# Side-chain replacements in a minibinder against a RelE/ParE family toxin

The starting design was a helical minibinder of 74 residues, resting through helices 1 and 3 on a type II toxin-antitoxin system RelE/ParE family toxin from an unclassified Brevundimonas.

Target sequence: MAKLRVSRAARADMRGLFRQSVEMFGLRQADAYVASLQDTLDLIATYPKSNRERDDTAPPVRVHPHRAHVIVYALNDQGVLVLRI

Starting binder sequence: SEEEEEEFEAFVRESALNHLAPLLEEAAKNSGTPKGREIRRRAARLKEILETDPDADLDAAFDETMDLIVLKIN

Predicted starting complex, target first:
């Protein structure tokens, strides 16, 4: 199980998407968004290699779907770093 | 509009409280570990702030909630 970290940029992305969910769909969907994000982050930390490494980026990244977006992360000896959502 | 802002902030506050409850429950089960005690302390502090401070910084509250979720996962 890999150590999980979230970049400042990804945290801002998460906050923006959460606020959008509250504004557009209300509390129940916003709660579901946070819960789904938690489950997805846990899955990435548990199986970080299940998403293949892309060869068209520098540095290389992996992507995992989440709702209408993707979670972009890097995997190295230090663990998982979530870069963007 | 100001009505949308008030409703938005109320939803953000309520959502943060909804996610702190399971963090507190899980941390109580793990109170024998430093990680469990830290999660419990920070979640309880944030809960108190959200319940007692009408001017609480809700962006900071979201960030702290996500930090606690990440800490729990690790």
């Amino acid at each position: 199980m890999a150590k999980l970290r979230v970049s400042r940029a990804a945290r801002a992305d998460m906050r923006g998407l959460f606020r959008q969910s509250v504004e557009m769909f209300g509390l129940r969907q916003a709660d579901a968004y946070v819960a789904s994000l938690q489950d997805t982050l846990d899955l990435i930390a548990t199986y970080p290699k299940s998403n293949r490494e892309r060869d068209d980026t520098a540095p290389p990244v992996r992507v995992h779907p989440h709702r209408a977006h993707v979670i972009v992360y890097a995997l190295n000896d230090q663990g998982v770093l979530v870069l963007r959502i | 509009s100001e009505e949308e802002e008030e409703e938005f902030e109320a939803f953000v506050r309520e959502s943060a409280l909804n996610h702190l409850a399971p963090l507190l429950e899980e941390a109580a089960k793990n109170s024998g570990t430093p990680k469990g005690r830290e999660i419990r302390r920070r979640a309880a502090r944030l809960k108190e702030i959200l319940e007692t401070d009408p001017d609480a910084d809700l962006d900071a509250a979201f960030d702290e909630t996500m930090d606690l979720i990440v800490l729990k996962i690790n």

Binder helix 1 lay across target F18, V22 and L27 and hydrogen-bonded to target D31. Helix 3 paired its aspartates with target R11, R15 and R19, and set nonpolar side chains against target L4, M14, F18, L37 and L41.

Every structure and binding outcome described here was computed, not measured. Each mutant was made from, and compared with, the best design so far, called the baseline.

## D to S at position 67 and N to L at position 74

Binder D67 formed a salt bridge with target R11. The binder's terminal N74 touched target K3 and L4 and hydrogen-bonded to the L4 backbone. The double mutant was predicted to bind far worse and was dropped.

No reliable bound arrangement emerged. Losing these polar anchors was a plausible cause, but neither replacement could be blamed alone.

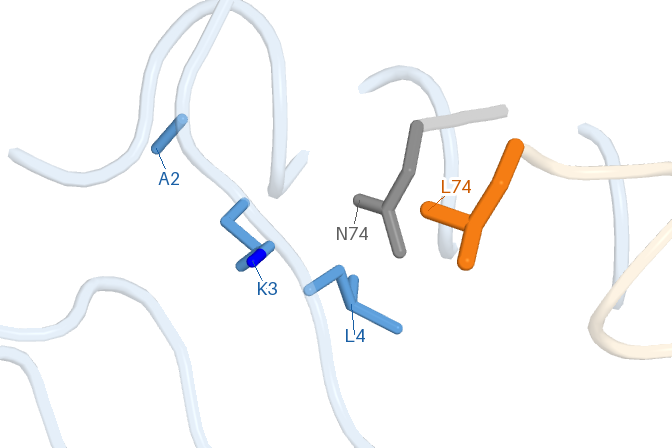
N to L at position 74, with the old side chain gray, the new one orange and target A2, K3 and L4 blue. These views use one predicted model apiece and draw its polar contacts as dashes; the text goes by what most predictions agree on, which may be fewer bonds.

## V to A at position 12

Binder V12, in helix 1, rested on target F18. Alanine was expected to help, and this mutant became the baseline.

A12 still touched target F18, and binder F8 now reached it too. Binder E5 took over from D59 in pairing with target R19. The smaller side chain probably let helix 1 settle around the target's ring.

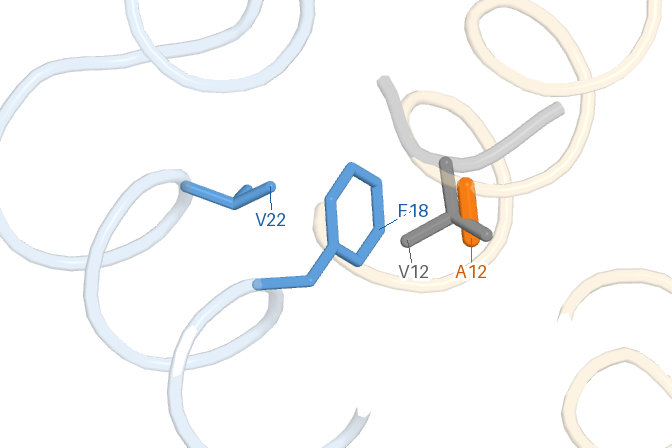
V to A at position 12, beside target F18 and V22.

## F to M at position 8

The ring of binder F8 covered target F18, R19 and V22. Methionine was predicted to diminish binding, so phenylalanine stayed.

M8 touched target V22 and E23 instead. A thin, flexible chain apparently could not stand in for a flat aromatic face.

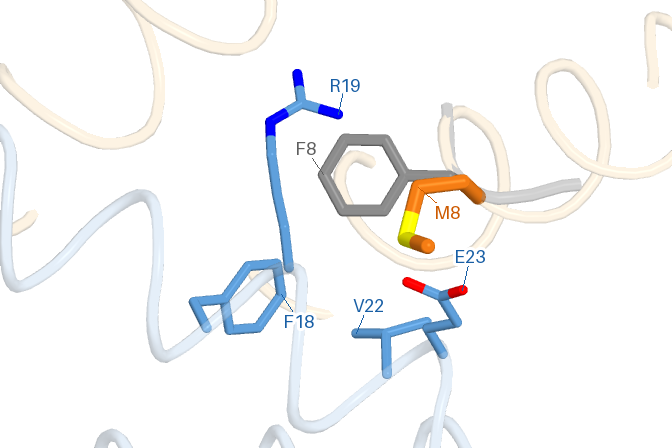
F to M at position 8, with target F18, R19, V22 and E23.

## A to L at position 12

Binder A12 met target F18 with only a methyl group. By the model, the leucine mutant was much less likely to bind, and alanine was retained.

L12 touched the same ring, but binder F8 lost target F18 and binder F11 lost target L27. The added bulk seemed to wedge neighboring residues off the surface.

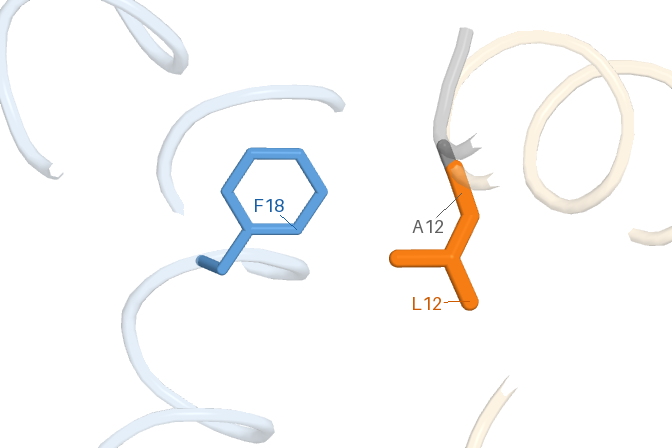
A to L at position 12, next to target F18.

## F to Y at position 8 and F to L at position 11

Binder F8 contacted target F18, R19 and V22, while binder F11 lay over target V22, G26 and L27. Together the replacements were predicted to be advantageous, and both entered the baseline.

Y8 kept the old ring's partners, whereas L11 touched only target V22. Tyrosine's hydroxyl may suit the polar surroundings of an arginine, but the contacts did not explain the gain or show which replacement supplied it.

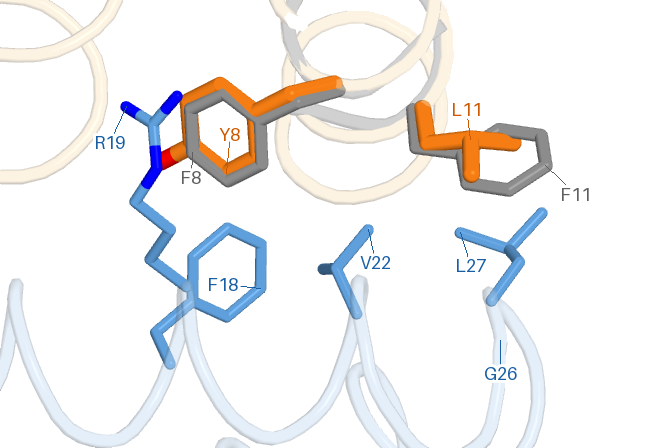
F to Y at position 8 and F to L at position 11, with target F18, R19, V22, G26 and L27.

## A to V at position 12 and A to E at position 44

Binder A12 sat against target F18, and binder A44, in helix 2, had no lasting contact with the target. This pair was expected to hurt and was not kept.

V12 only grazed target F18, E44 found no steady partner, and binder M66 shifted from target L37 to M14. Crowding at position 12 would fit the earlier mutants, although an effect of the glutamate could not be excluded.

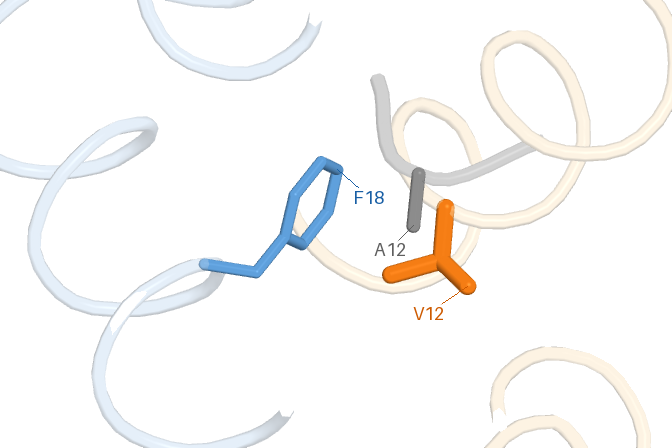
A to V at position 12, beside target F18.

## L to Q at position 11

Binder L11 leaned on target V22. Glutamine was predicted to be tolerated, with no clear gain, so the baseline kept leucine.

Q11 made the same contact. Its methylene groups probably supplied what little nonpolar surface was needed there.

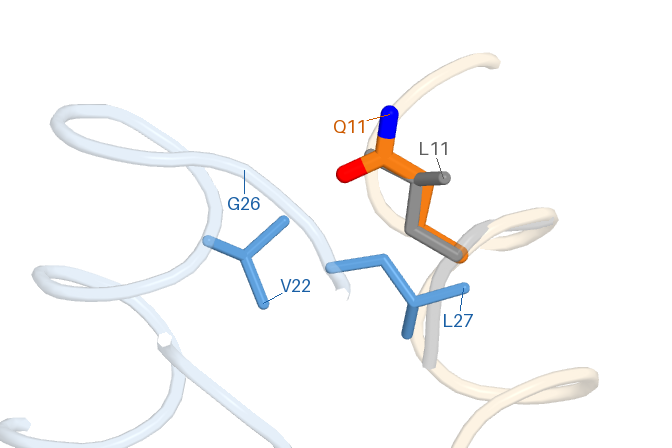
L to Q at position 11, with target V22, G26 and L27.

## Y to W at position 8

Binder Y8 spanned target F18, R19 and V22. With tryptophan the design was predicted to bind worse, and tyrosine remained.

W8 retained only target R19. Binder A12 also lost target F18, and binder H19 lost its hydrogen bond to the backbone of target D31. The fused rings were probably too large to seat without disturbing the helix.

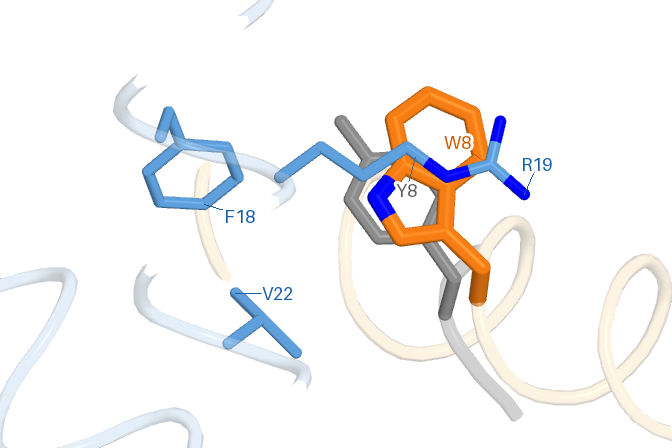
Y to W at position 8, near target F18, R19 and V22.

## I to V at position 69

In helix 3, binder I69 lay against target Q38. Predicted binding was essentially unchanged by valine, and the baseline stood.

V69 still reached target Q38, suggesting that isoleucine's extra carbon was dispensable, even though some nonpolar contacts shifted elsewhere.

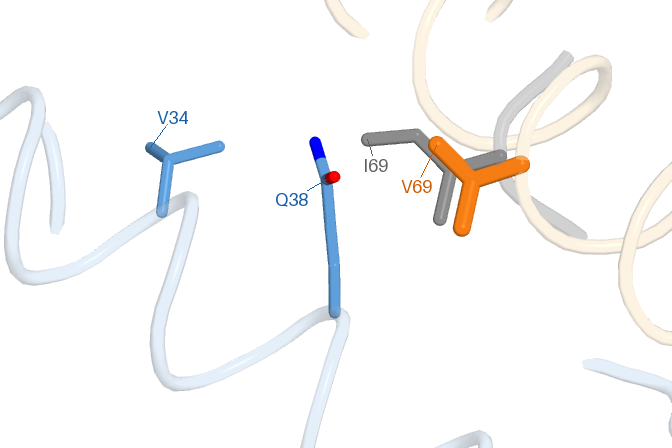
I to V at position 69, with target V34 and Q38.

## Y to L at position 8

This replacement exchanged the ring of binder Y8, lying on target F18, R19 and V22, for a branched aliphatic chain. It was predicted to be damaging and was discarded.

Like methionine, L8 touched target V22 and E23, and the salt bridge to target R19 passed from binder E5 back to D59. Hydrophobicity alone seemed insufficient, since only phenylalanine and tyrosine had bridged target R19 and V22.

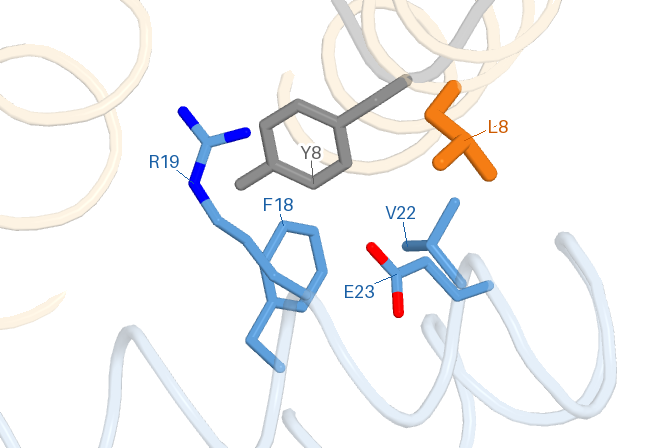
Y to L at position 8, alongside target F18, R19, V22 and E23.

## S to L at position 15

Binder S15, in helix 1, touched target F18 and hydrogen-bonded to target D31. Leucine was predicted to diminish binding sharply, so serine stayed.

L15 contacted target F18, L27, A30, D31 and V34, yet its side chain could not make the hydrogen bond. Pressing a bulky nonpolar group against a carboxylate, while removing one of that group's polar partners, probably cost more than the wider contact returned.

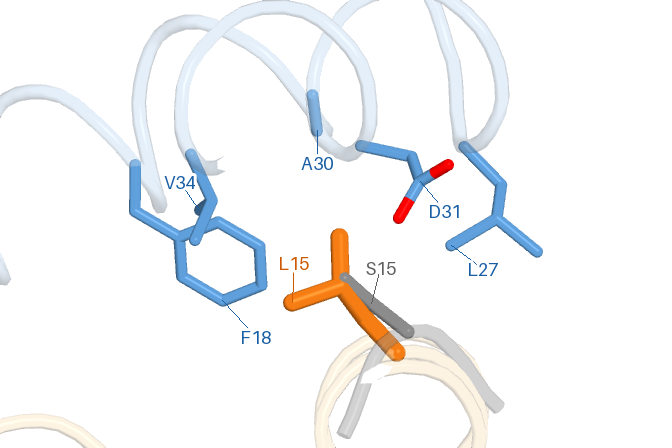
S to L at position 15, among target F18, L27, A30, D31 and V34.

## A to L at position 16

Binder A16, a helical turn beyond position 12, made no consistent contact with the target. Leucine was predicted to boost binding and was carried into the baseline.

L16 reached target F18, which binder Y8 no longer touched, and binder H19 moved its hydrogen bond from the target D31 backbone to target Q38. Leucine likely filled free space beside the aromatic ring, where position 12 had offered no such room.

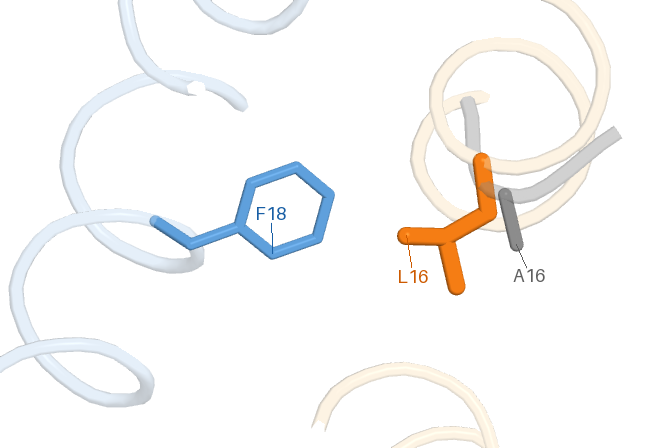
A to L at position 16, with target F18.

## D to E at position 59

Binder D59, in helix 3, rested against target R15. Lengthening it was expected neither to help nor to hurt, and aspartate was kept.

E59 preserved both the contact and the negative charge, so the exact reach of this side chain appeared unimportant.

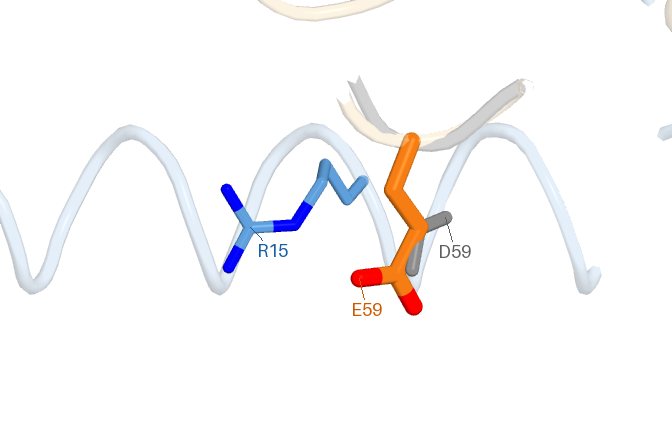
D to E at position 59, beside target R15.

## E to Q at position 14

Binder E14, in helix 1, touched target L27. By the model, the glutamine mutant was about as likely to bind, which left the baseline unchanged.

Q14 touched the same leucine. That contact presumably relied on the carbon chain shared by both residues, with little role for charge.

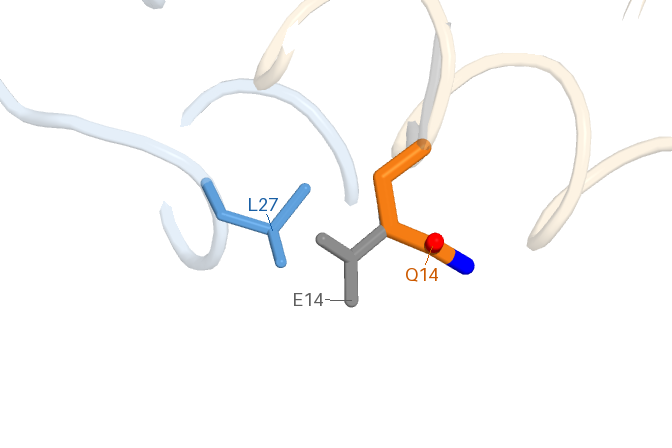
E to Q at position 14, next to target L27.

## I to N at position 73

At the end of helix 3, binder I73 nestled against target L4, L41 and D42. Asparagine was expected to hurt and was not adopted.

N73 merely brushed target M1, Q38 and D42, and binder N74 no longer packed against target L4. A polar amide was probably a poor match for the target's leucines, loosening this end of the binder.

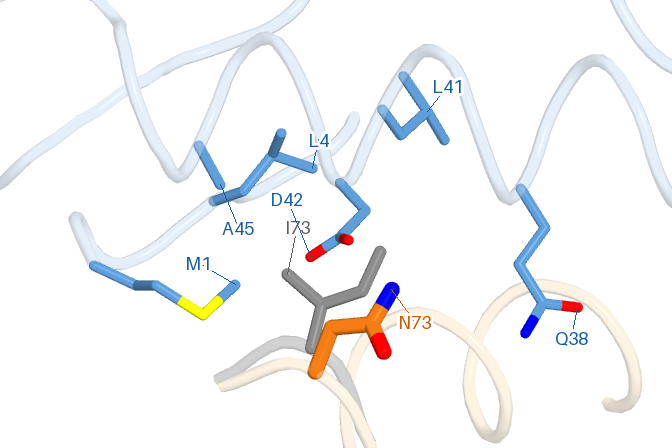
I to N at position 73, with target M1, L4, Q38, L41 and D42.

## L to F at position 11 and I to M at position 73

Binder L11 contacted target V22, and binder I73 contacted target L4, L41 and D42. The combined mutant was predicted to bind worse, so neither replacement was kept.

F11 regained target G26 and L27. M73 held target L41 and D42 but traded L4 for Q38, and binder N74 again lost its packing against target L4. The resemblance to the asparagine mutant suggested a role for that leucine, though phenylalanine may also have contributed.

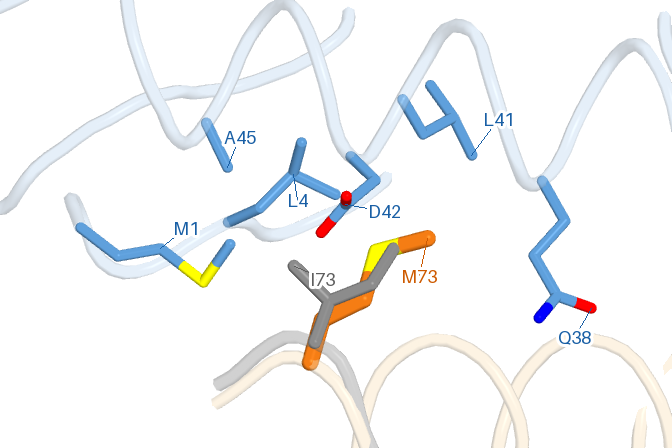
I to M at position 73, near target L4, Q38, L41 and D42.

## The resulting design

The best design carried F to Y at position 8, F to L at position 11, V to A at position 12 and A to L at position 16. It was predicted to bind far better than the starting design, with a confidently modelled interface.

Final binder sequence: SEEEEEEYEALARESLLNHLAPLLEEAAKNSGTPKGREIRRRAARLKEILETDPDADLDAAFDETMDLIVLKIN

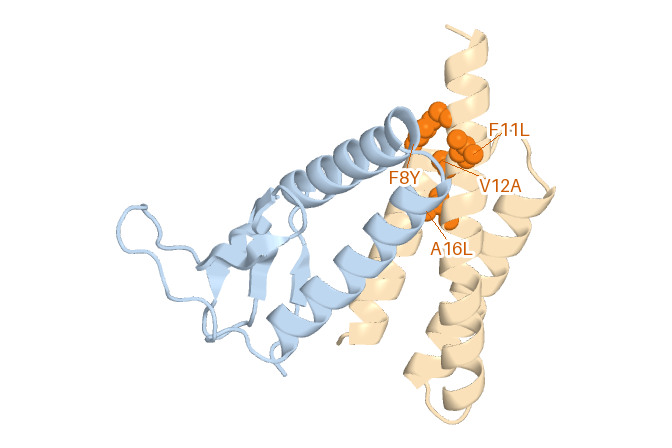
The whole final complex, with the target pale blue, the binder pale orange and side chains that differ from the start as orange spheres.

## What the predictions favored

Around target F18, the predictions favored side chains sized to their space: a small alanine at binder position 12 and a larger leucine at 16. They also favored a single aromatic ring at binder position 8 across target R19 and V22, a serine at 15 to hydrogen-bond with target D31, and an isoleucine at 73 against target L4 and L41.

Binder D67 and N74, anchored to target R11 and the L4 backbone, appeared worth preserving, although they were tested only together. Binder F62, M66 and V70 supplied further nonpolar contact but were never varied. Glutamine at binder position 11 or 14, glutamate at 59 and valine at 69 were predicted to be tolerated.

The predictions argued most strongly against leucine at binder position 12 or 15 and against replacing D67 and N74 together. They also disfavored tryptophan or an aliphatic chain at position 8, and a polar asparagine at position 73.